# Fitting a minibinder to a sunflower Bet v I/Major latex protein

How does a helix settle into a site that is mostly greasy but dotted with hydroxyls and charges? Nonpolar side chains need a close fit, while polar groups need partners to make up for the water they lose. The Bet v I/Major latex protein from Helianthus annuus poses both problems to a 67-residue minibinder.

The target sequence: MEVSMEVEVASSLSSEKLFKLYNNYDTIAPKVDPQSFKSITLIQGDGGVGSIISTVYGDGSTSKHTVDAIDTSNHLISYTYFEGDVFKGIIEKITHHIKFTPSPNGGAIYKRTVIFKCIGDAKLSDEAMNISKETIKNIFKGMESYAIAHPEDF

The starting binder: MSKAEKQKERIVEKFVKILKKNGFSDEEVKEYEKALKGLSLYELATFAYVMAAIIEEKKKKRKKKKQ

Folding the sequences together gives this model.
């Protein structure tokens, strides 16, 4: 069974800067939150579409994801986690679609769509959905703050 | 306490409250809380989906036991 959720966050950063930030996520996220990652490793491909990436988190647990899409023209990135210790044999896969849309004032809207497939009949409660949205927003705010603090790179 | 650590602590507290509301024992909640405190924010975002499934399984077991 597939369940989807969506979160949006407004940013003062341009769509182009946010896309660059997230297209370099694997290098930047450990700098933003070094305690959360032991390694992020390209295990297949060149880092583009079709690549497989393995993450070892701070507690030693692992996940693996494919890069499904990198659309430079529409500022869209998609990836699918097909393996993860946190899945606990309950989640089959989680797909993320990230899109940055320009705002008239020079900023942008960060939109993330999360689609997860459970092995069973699990449904996402309003409480669980809100926790996931809050956590995703907190992660984005950390990435955003990094880009603001490093204007020479973004 | 750093901003990131404070944010994580708040998220873990929310998970614990939901587990208590859904009939998990004090021992079960304690075990989940210990495990959750070891996760990164990135893993906690994913655990929200796992928790939904765990709660549904708990509800199904209660119905079978009362029948």
């Amino acid at each position: 069974m597939e369940v989807s959720m969506e979160v949006e966050v407004a940013s003062s950063l341009s769509s182009e800067k946010l896309f660059k930030l997230y297209n370099n996520y694997d290098t930047i996220a450990p700098k933003v939150d070094p305690q959360s990652f032991k390694s992020i490793t390209l295990i297949q491909g060149d880092g583009g579409v079709g690549s497989i990436i393995s993450t070892v988190y701070g507690d030693g647990s692992t996940s693996k994801h494919t890069v499904d899409a990198i659309d430079t023209s529409n500022h869209l990135i998609s990836y699918t986690y097909f393996e993860g210790d946190v899945f606990k044999g309950i989640i089959e896969k989680i797909t993320h679609h990230i899109k940055f849309t320009p705002s008239p004032n020079g900023g942008a809207i960060y939109k993330r769509t999360v689609i997860f497939k459970c092995i069973g009949d699990a449904k996402l409660s309003d409480e669980a959905m809100n926790i996931s949205k809050e956590t995703i927003k907190n992660i984005f705010k950390g990435m955003e703050s990094y880009a603001i603090a490093h204007p020479e790179d973004f | 306490m750093s901003k990131a650590e404070k944010q994580k602590e708040r998220i873990v507290e929310k998970f614990v409250k939901i587990l208590k509301k859904n009939g998990f024992s004090d021992e079960e909640v304690k075990e989940y809380e210990k495990a959750l405190k070891g996760l990164s924010l990135y893993e906690l975002a994913t655990f929200a989906y796992v928790m939904a499934a765990i709660i549904e399984e708990k509800k199904k077991k209660r119905k079978k036991k009362k029948q």

Every structure and binding effect described here is predicted by computation, and none was measured in a lab.

The binder's third helix makes most of the interface, lying against the target's strands, helices and loops. Its first helix rests along the target helix that carries I131 and E134. Each mutant is made from the best design so far, the incumbent, and judged against it.

## E43S+V50P

What happens when the third helix takes a serine at 43 and a proline at 50? The pair is computed to be strongly unfavorable. In the starting design, binder E43 hydrogen-bonds to target S61, and binder V50 nestles against target V86, F87, K88 and I91. The mutant has no reliably predicted placement, so its contacts cannot say which swap is responsible.

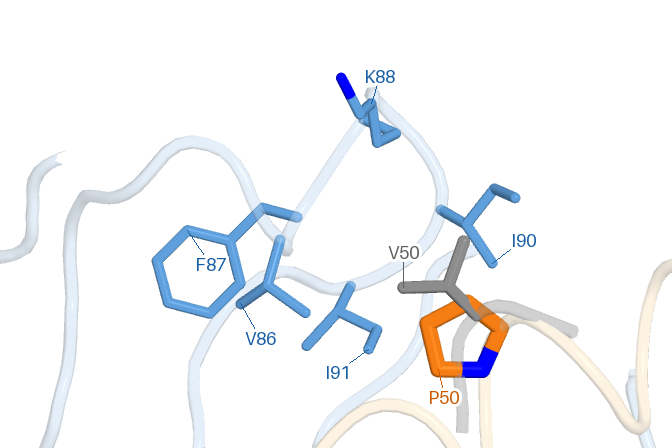
V50P near target V86, F87, K88, I90 and I91, with the old side chain gray, the new one orange and target residues blue. Only one of the repeated predictions is pictured each time, with dashes for its possible hydrogen bonds; only those that persist from model to model count as bonds in the text.

## T46Q

Does a longer polar side chain suit position 46 of the third helix? T46Q is computed to be favorable and becomes the incumbent. Threonine touches target V86, F87 and I94, whereas glutamine keeps only I94. Elsewhere, binder Y42 reaches target Y57 and binder E56 meets target D121 and A122, though binder Y49 and V50 give up some packing. The benefit may come from how the whole helix sits.

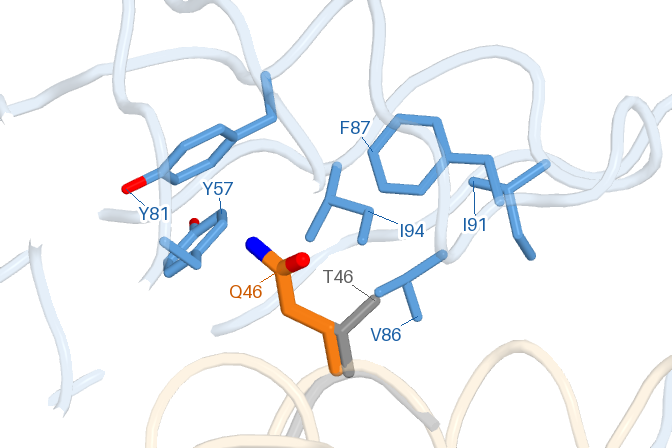
T46Q among target Y57, Y81, V86, F87, I91 and I94.

## A48L

How does leucine fare in place of the third helix's A48? This swap is computed to be strongly unfavorable. The alanine lies directly against target S132, and with leucine there is no dependable model of the complex. A likely reading is that the gap fits a methyl group but not a large branched side chain.

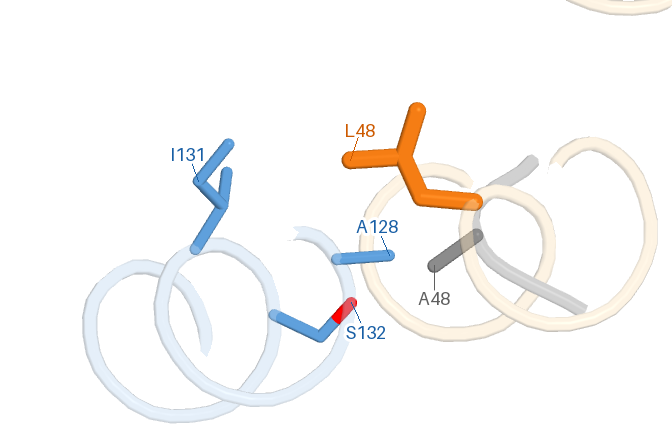
A48L beside target A128, I131 and S132.

## V50P

What does V50P do as a single swap? It is computed to be neutral, and the incumbent stays. Valine's contacts with target V86 and F87 give way to a proline contact with target I91, while the backbone at binder L44 and A45 gains hydrogen bonds to target S132. Proline usually strains a helix, so these gains may offset a cost.

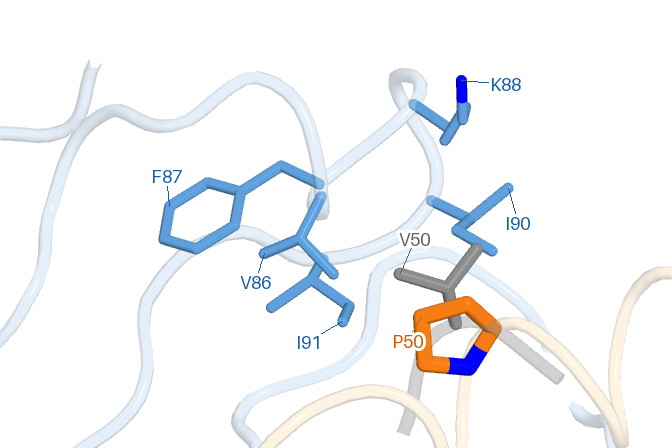
V50P with target V86, F87, K88, I90 and I91.

## Y42W+A45Q

What if two residues early in the third helix grow, to tryptophan at 42 and glutamine at 45? The result is computed to be strongly unfavorable. Binder W42 hydrogen-bonds to target Y25 and reaches target A29 and V32, and binder Q45 hydrogen-bonds to target S132. However, binder positions 42 and 43 both lose target Y57, and binder L41 loses target T135 and I139. The added bulk may displace useful packing, though neither swap can be blamed alone.

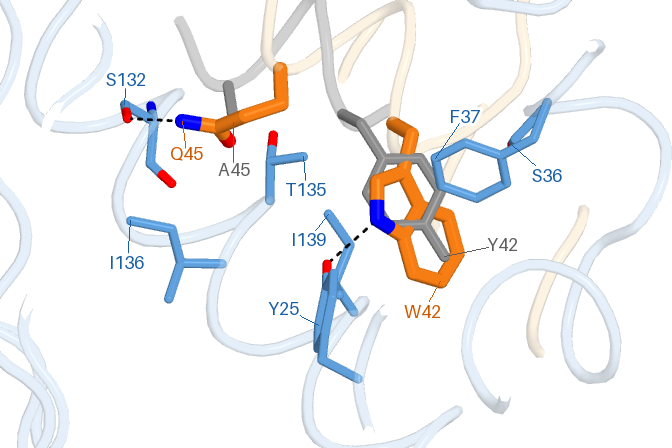
Y42W+A45Q amid target Y25, S36, F37, S132, T135, I136 and I139.

## I11L

Does it matter whether position 11 of the first helix is isoleucine or leucine? I11L is computed to be unfavorable by a wide margin. Isoleucine only grazes target I131 and T135, while leucine rests against T135 and no contact is lost elsewhere. The contacts do not explain this result.

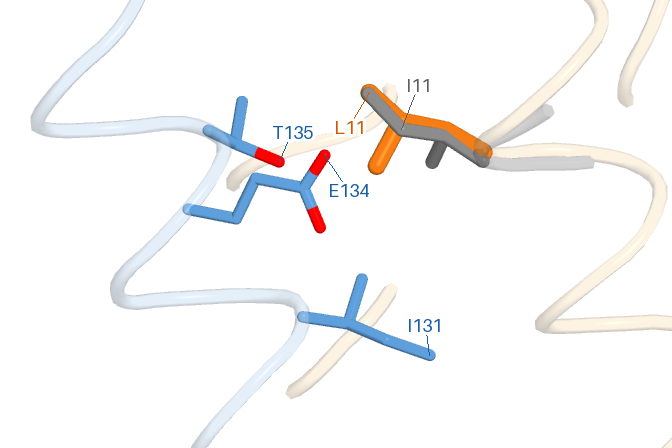
I11L next to target I131, E134 and T135.

## E43K

Binder E43 sits near the like-charged target D59, so what does a lysine do there? The reversal is computed to be strongly unfavorable. Glutamate leans on target Y57 and V86 and hydrogen-bonds to target S61, whereas the lysine mutant cannot be placed with confidence. Those interactions may matter more than the nearby repulsion, and lysine's charged amine cannot accept a hydrogen bond.

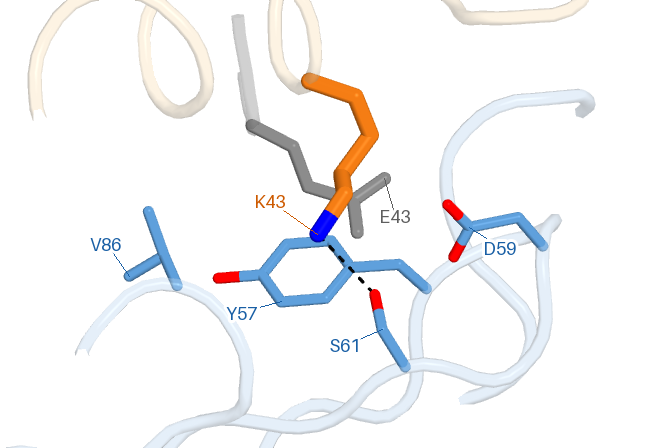
E43K near target Y57, D59, S61 and V86.

## E43Q+A53P

How about a neutral amide at 43, with a proline farther along the helix at 53? Together they are computed to be strongly unfavorable. Binder Q43 keeps glutamate's packing and its bond to target S61, while position 53 trades target C118 for I90 and A122. Binder Y42, Q46 and A52 lose target D33, I94 and L124, respectively. The missing charge, a distorted helix or both could be responsible.

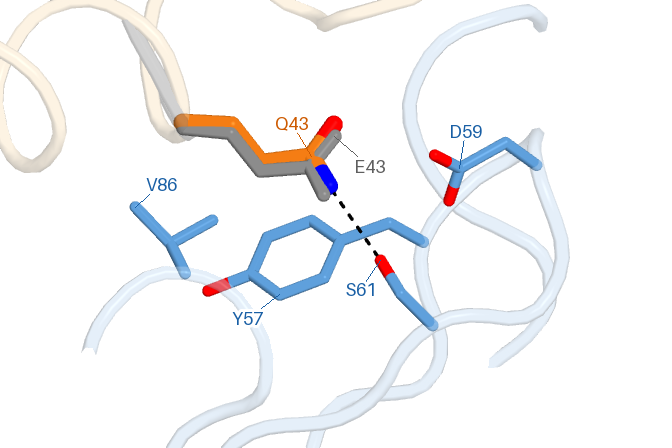
E43Q with target Y57, D59, S61 and V86.

## E43M

Can nonpolar methionine stand in for binder E43? Here the computed effect is strongly unfavorable. Methionine could in principle lie against target Y57 and V86, but it is a poor substitute for a carboxylate in bonding to target S61. That explanation is tentative, because the mutant yields no trustworthy bound structure.

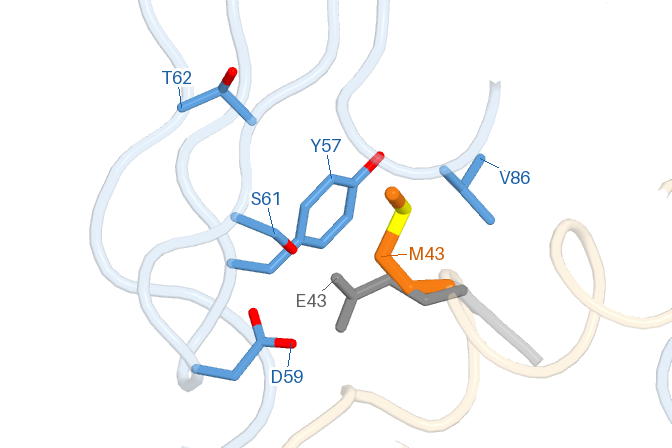
E43M beside target Y57, D59, S61, T62 and V86.

## D26K+A45E

What comes of a lysine at 26 in the second helix and a glutamate at 45 in the third? This mutant is computed to be favorable, and both swaps join T46Q in the incumbent. Binder A45 touches target T135; glutamate keeps that contact, adds target I136 and forms a salt bridge with R112 on a target strand. Position 26 has no lasting contact with the target before or after. Pairing with the arginine is the likelier source of the gain, but the swaps are not tested separately.

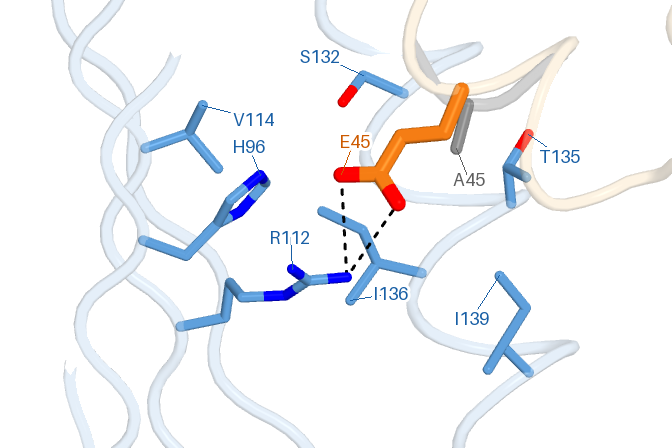
A45E among target H96, R112, V114, S132, T135, I136 and I139.

## F47Y

What does adding a hydroxyl to the third helix's F47 do? F47Y is computed to be unfavorable. Tyrosine sits more firmly on target V86, which phenylalanine only brushes. But binder A52 loses its packing against target F116 and its backbone hydrogen bond with target K123, suggesting that the local gain unsettles the helix farther along.

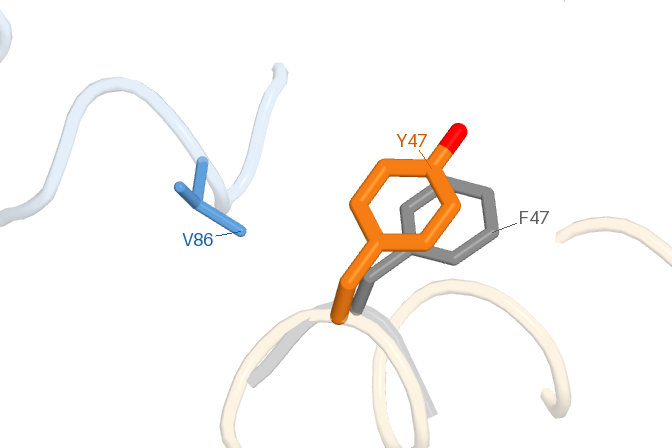
F47Y next to target V86.

## E43S

How does serine fare at 43 with no other swap? E43S is computed to be strongly unfavorable. Serine hydrogen-bonds to target D59 but gives up glutamate's contacts with target Y57, V86 and S61. Binder Q46 also loses target I94, and binder Y49 loses target V114 and its bond to target S132. The short side chain may let the helix slip from its seat.

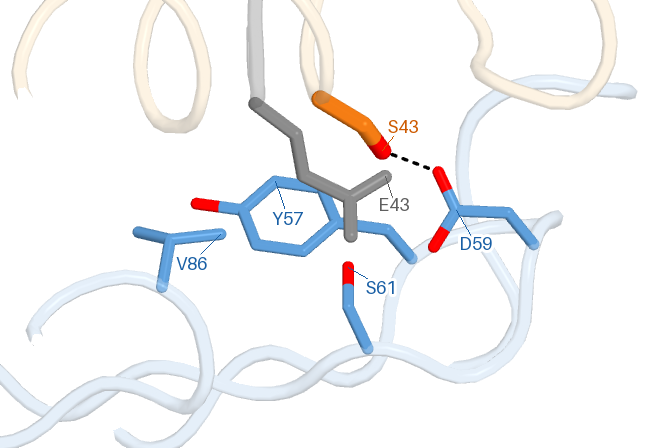
E43S near target Y57, D59, S61 and V86.

## L41Y+E43S

What if that serine comes with a tyrosine at 41, where the third helix begins? The combination is computed to be strongly unfavorable. Binder Y41 retains leucine's contacts with target T135 and I139 and adds a hydrogen bond to target N138. Binder S43 touches target Y57 but again bonds to target D59 in place of S61, and binder Q46 again loses target I94. The pattern resembles that of serine alone.

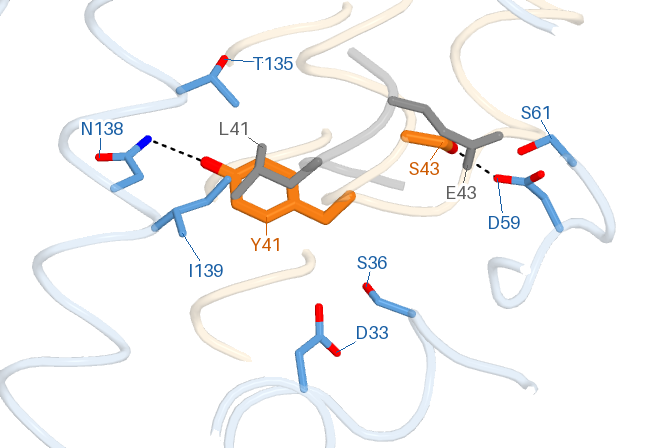
L41Y+E43S with target D33, S36, D59, S61, T135, N138 and I139.

## E5Q+E43S

How does E43S do alongside E5Q in the first helix? This pair is computed to be strongly unfavorable too. Binder position 5 goes from no stable contact to skimming target Q35. Binder S43 bonds to target D59, while binder Y49 loses its hydrogen bond to target S132. Given its effect alone, the serine is probably the main cost.

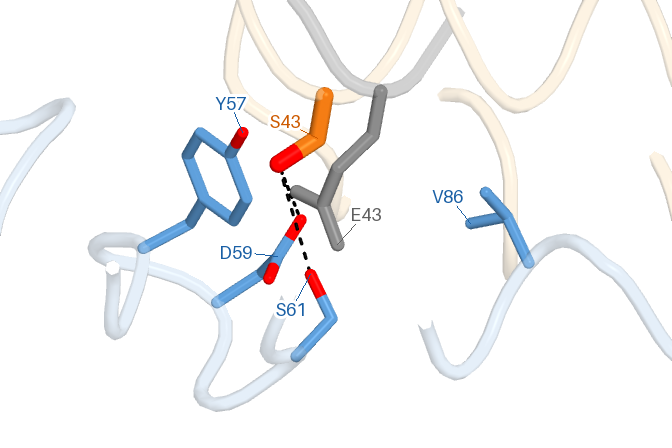
E43S beside target Y57, D59, S61 and V86.

## K60E

What does reversing the charge at 60, late in the third helix, achieve? K60E is computed to be unfavorable. Lysine forms a salt bridge with D121 in a target loop, while glutamate makes no lasting contact, as might be expected of two acids. Binder E56 also loses target D121, and binder A52 loses its backbone bond with target K123, so the lysine seems to help hold this loop.

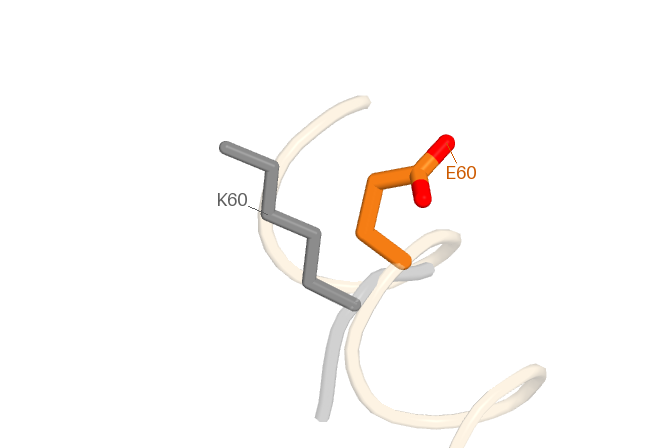
K60E, with the old binder laid onto the new pose and no target residue close enough to draw.

## Y42P

What happens when proline replaces the aromatic ring of binder Y42? The swap is computed to be neutral and is not carried forward. Proline still touches target F37, Y57 and I139, losing only target D33 and S36. The retained nonpolar contacts may be the important ones, and a helix generally tolerates proline in its first turn.

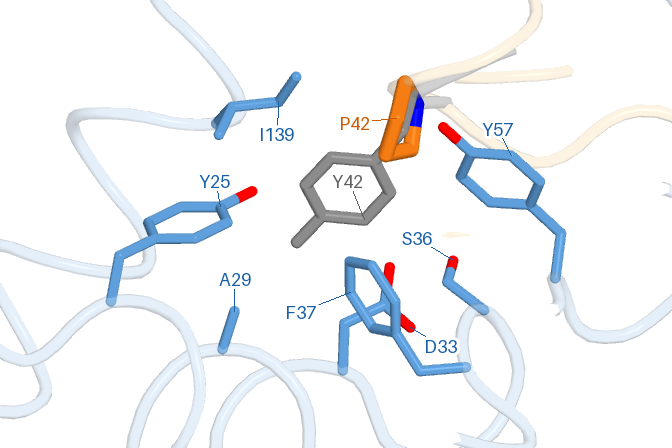
Y42P among target Y25, A29, D33, S36, F37, Y57 and I139.

## E56D

Does the length of the acid at 56 in the third helix matter? Shortening it to aspartate is computed to be unfavorable. Glutamate lies along target D121, A122 and K123, but aspartate reaches only A122. Binder A52 also loses target F116 and its backbone bond with target K123. Since the charge is unchanged, reach is the likely issue.

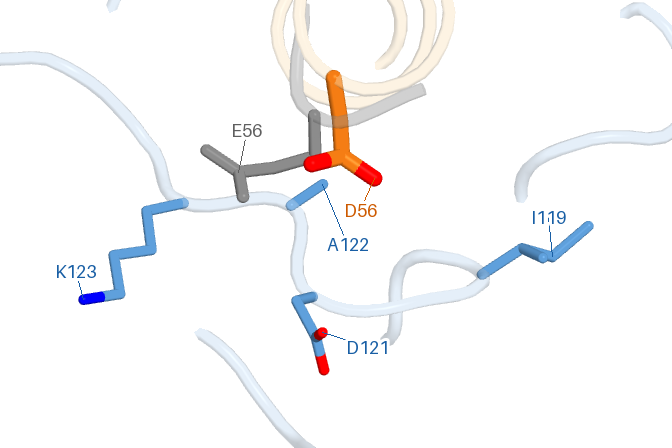
E56D near target I119, D121, A122 and K123.

## I54V

What is the effect of trimming the third helix's I54 to valine? I54V is computed to be unfavorable. A glancing contact with target I90 disappears, binder Q46 loses target I94, and binder A52 loses target F116 and K123. New contacts, such as binder A53 with target I90, apparently do not compensate. Why so peripheral a change spreads this far is unclear.

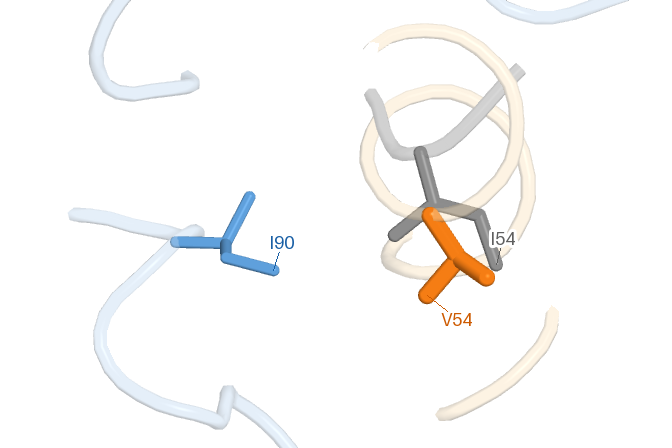
I54V beside target I90.

## A35E+L41Y

What do a glutamate at 35 in the second helix and a tyrosine at 41 do together? They are computed to be neutral, leaving the incumbent in place. Binder E35 forms a salt bridge with target K88, where alanine has no stable contact. Binder Y41 hydrogen-bonds to target N138 but gives up target I139, and binder Q7 loses its contact with that asparagine. The gains and losses may cancel.

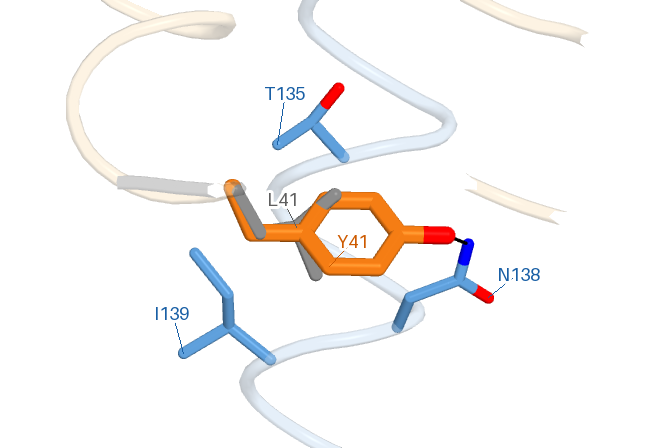
L41Y with target T135, N138 and I139.

## The resulting design: D26K+A45E+T46Q

The best design carries these three swaps, which together are computed to be strongly favorable relative to the start. Its interface is predicted with confidence.

Its sequence: MSKAEKQKERIVEKFVKILKKNGFSKEEVKEYEKALKGLSLYELEQFAYVMAAIIEEKKKKRKKKKQ

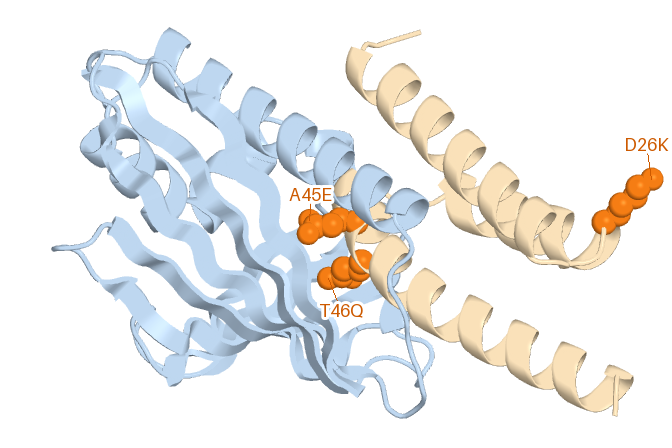
The whole final complex, with the target pale blue, the binder pale orange and side chains that differ from the start as orange spheres.

## What this target wants from a binder

The predictions favor a third helix that combines close packing with well-placed polar groups. At binder position 43 they favor glutamate, which reaches target Y57, V86 and S61 and outperforms serine, lysine and methionine despite the acid nearby. They prefer glutamine to threonine at 46. Glutamate at 45, paired with target R112, also appears useful, though it is tested only with D26K.

Farther along, the favored model has a small alanine at 48 against target S132, while binder Y49 bonds to that serine and lies on target I94, V114 and F116. The target loop from D121 to L124 is held by binder A52, a full-length glutamate at 56 and a lysine at 60. On the first helix, binder R10 and K14 pair with target E134, and isoleucine is preferred to leucine at 11.

Binder positions 42 and 50 each tolerate proline without predicted gain. The predictions argue against replacing binder E43, putting leucine at 48 or tyrosine at 47, shortening 54 or 56, and reversing the charge at 60. They also favor judging a new contact by its effect on the whole helix, since several mutants gain a hydrogen bond, lose packing elsewhere and fare no better.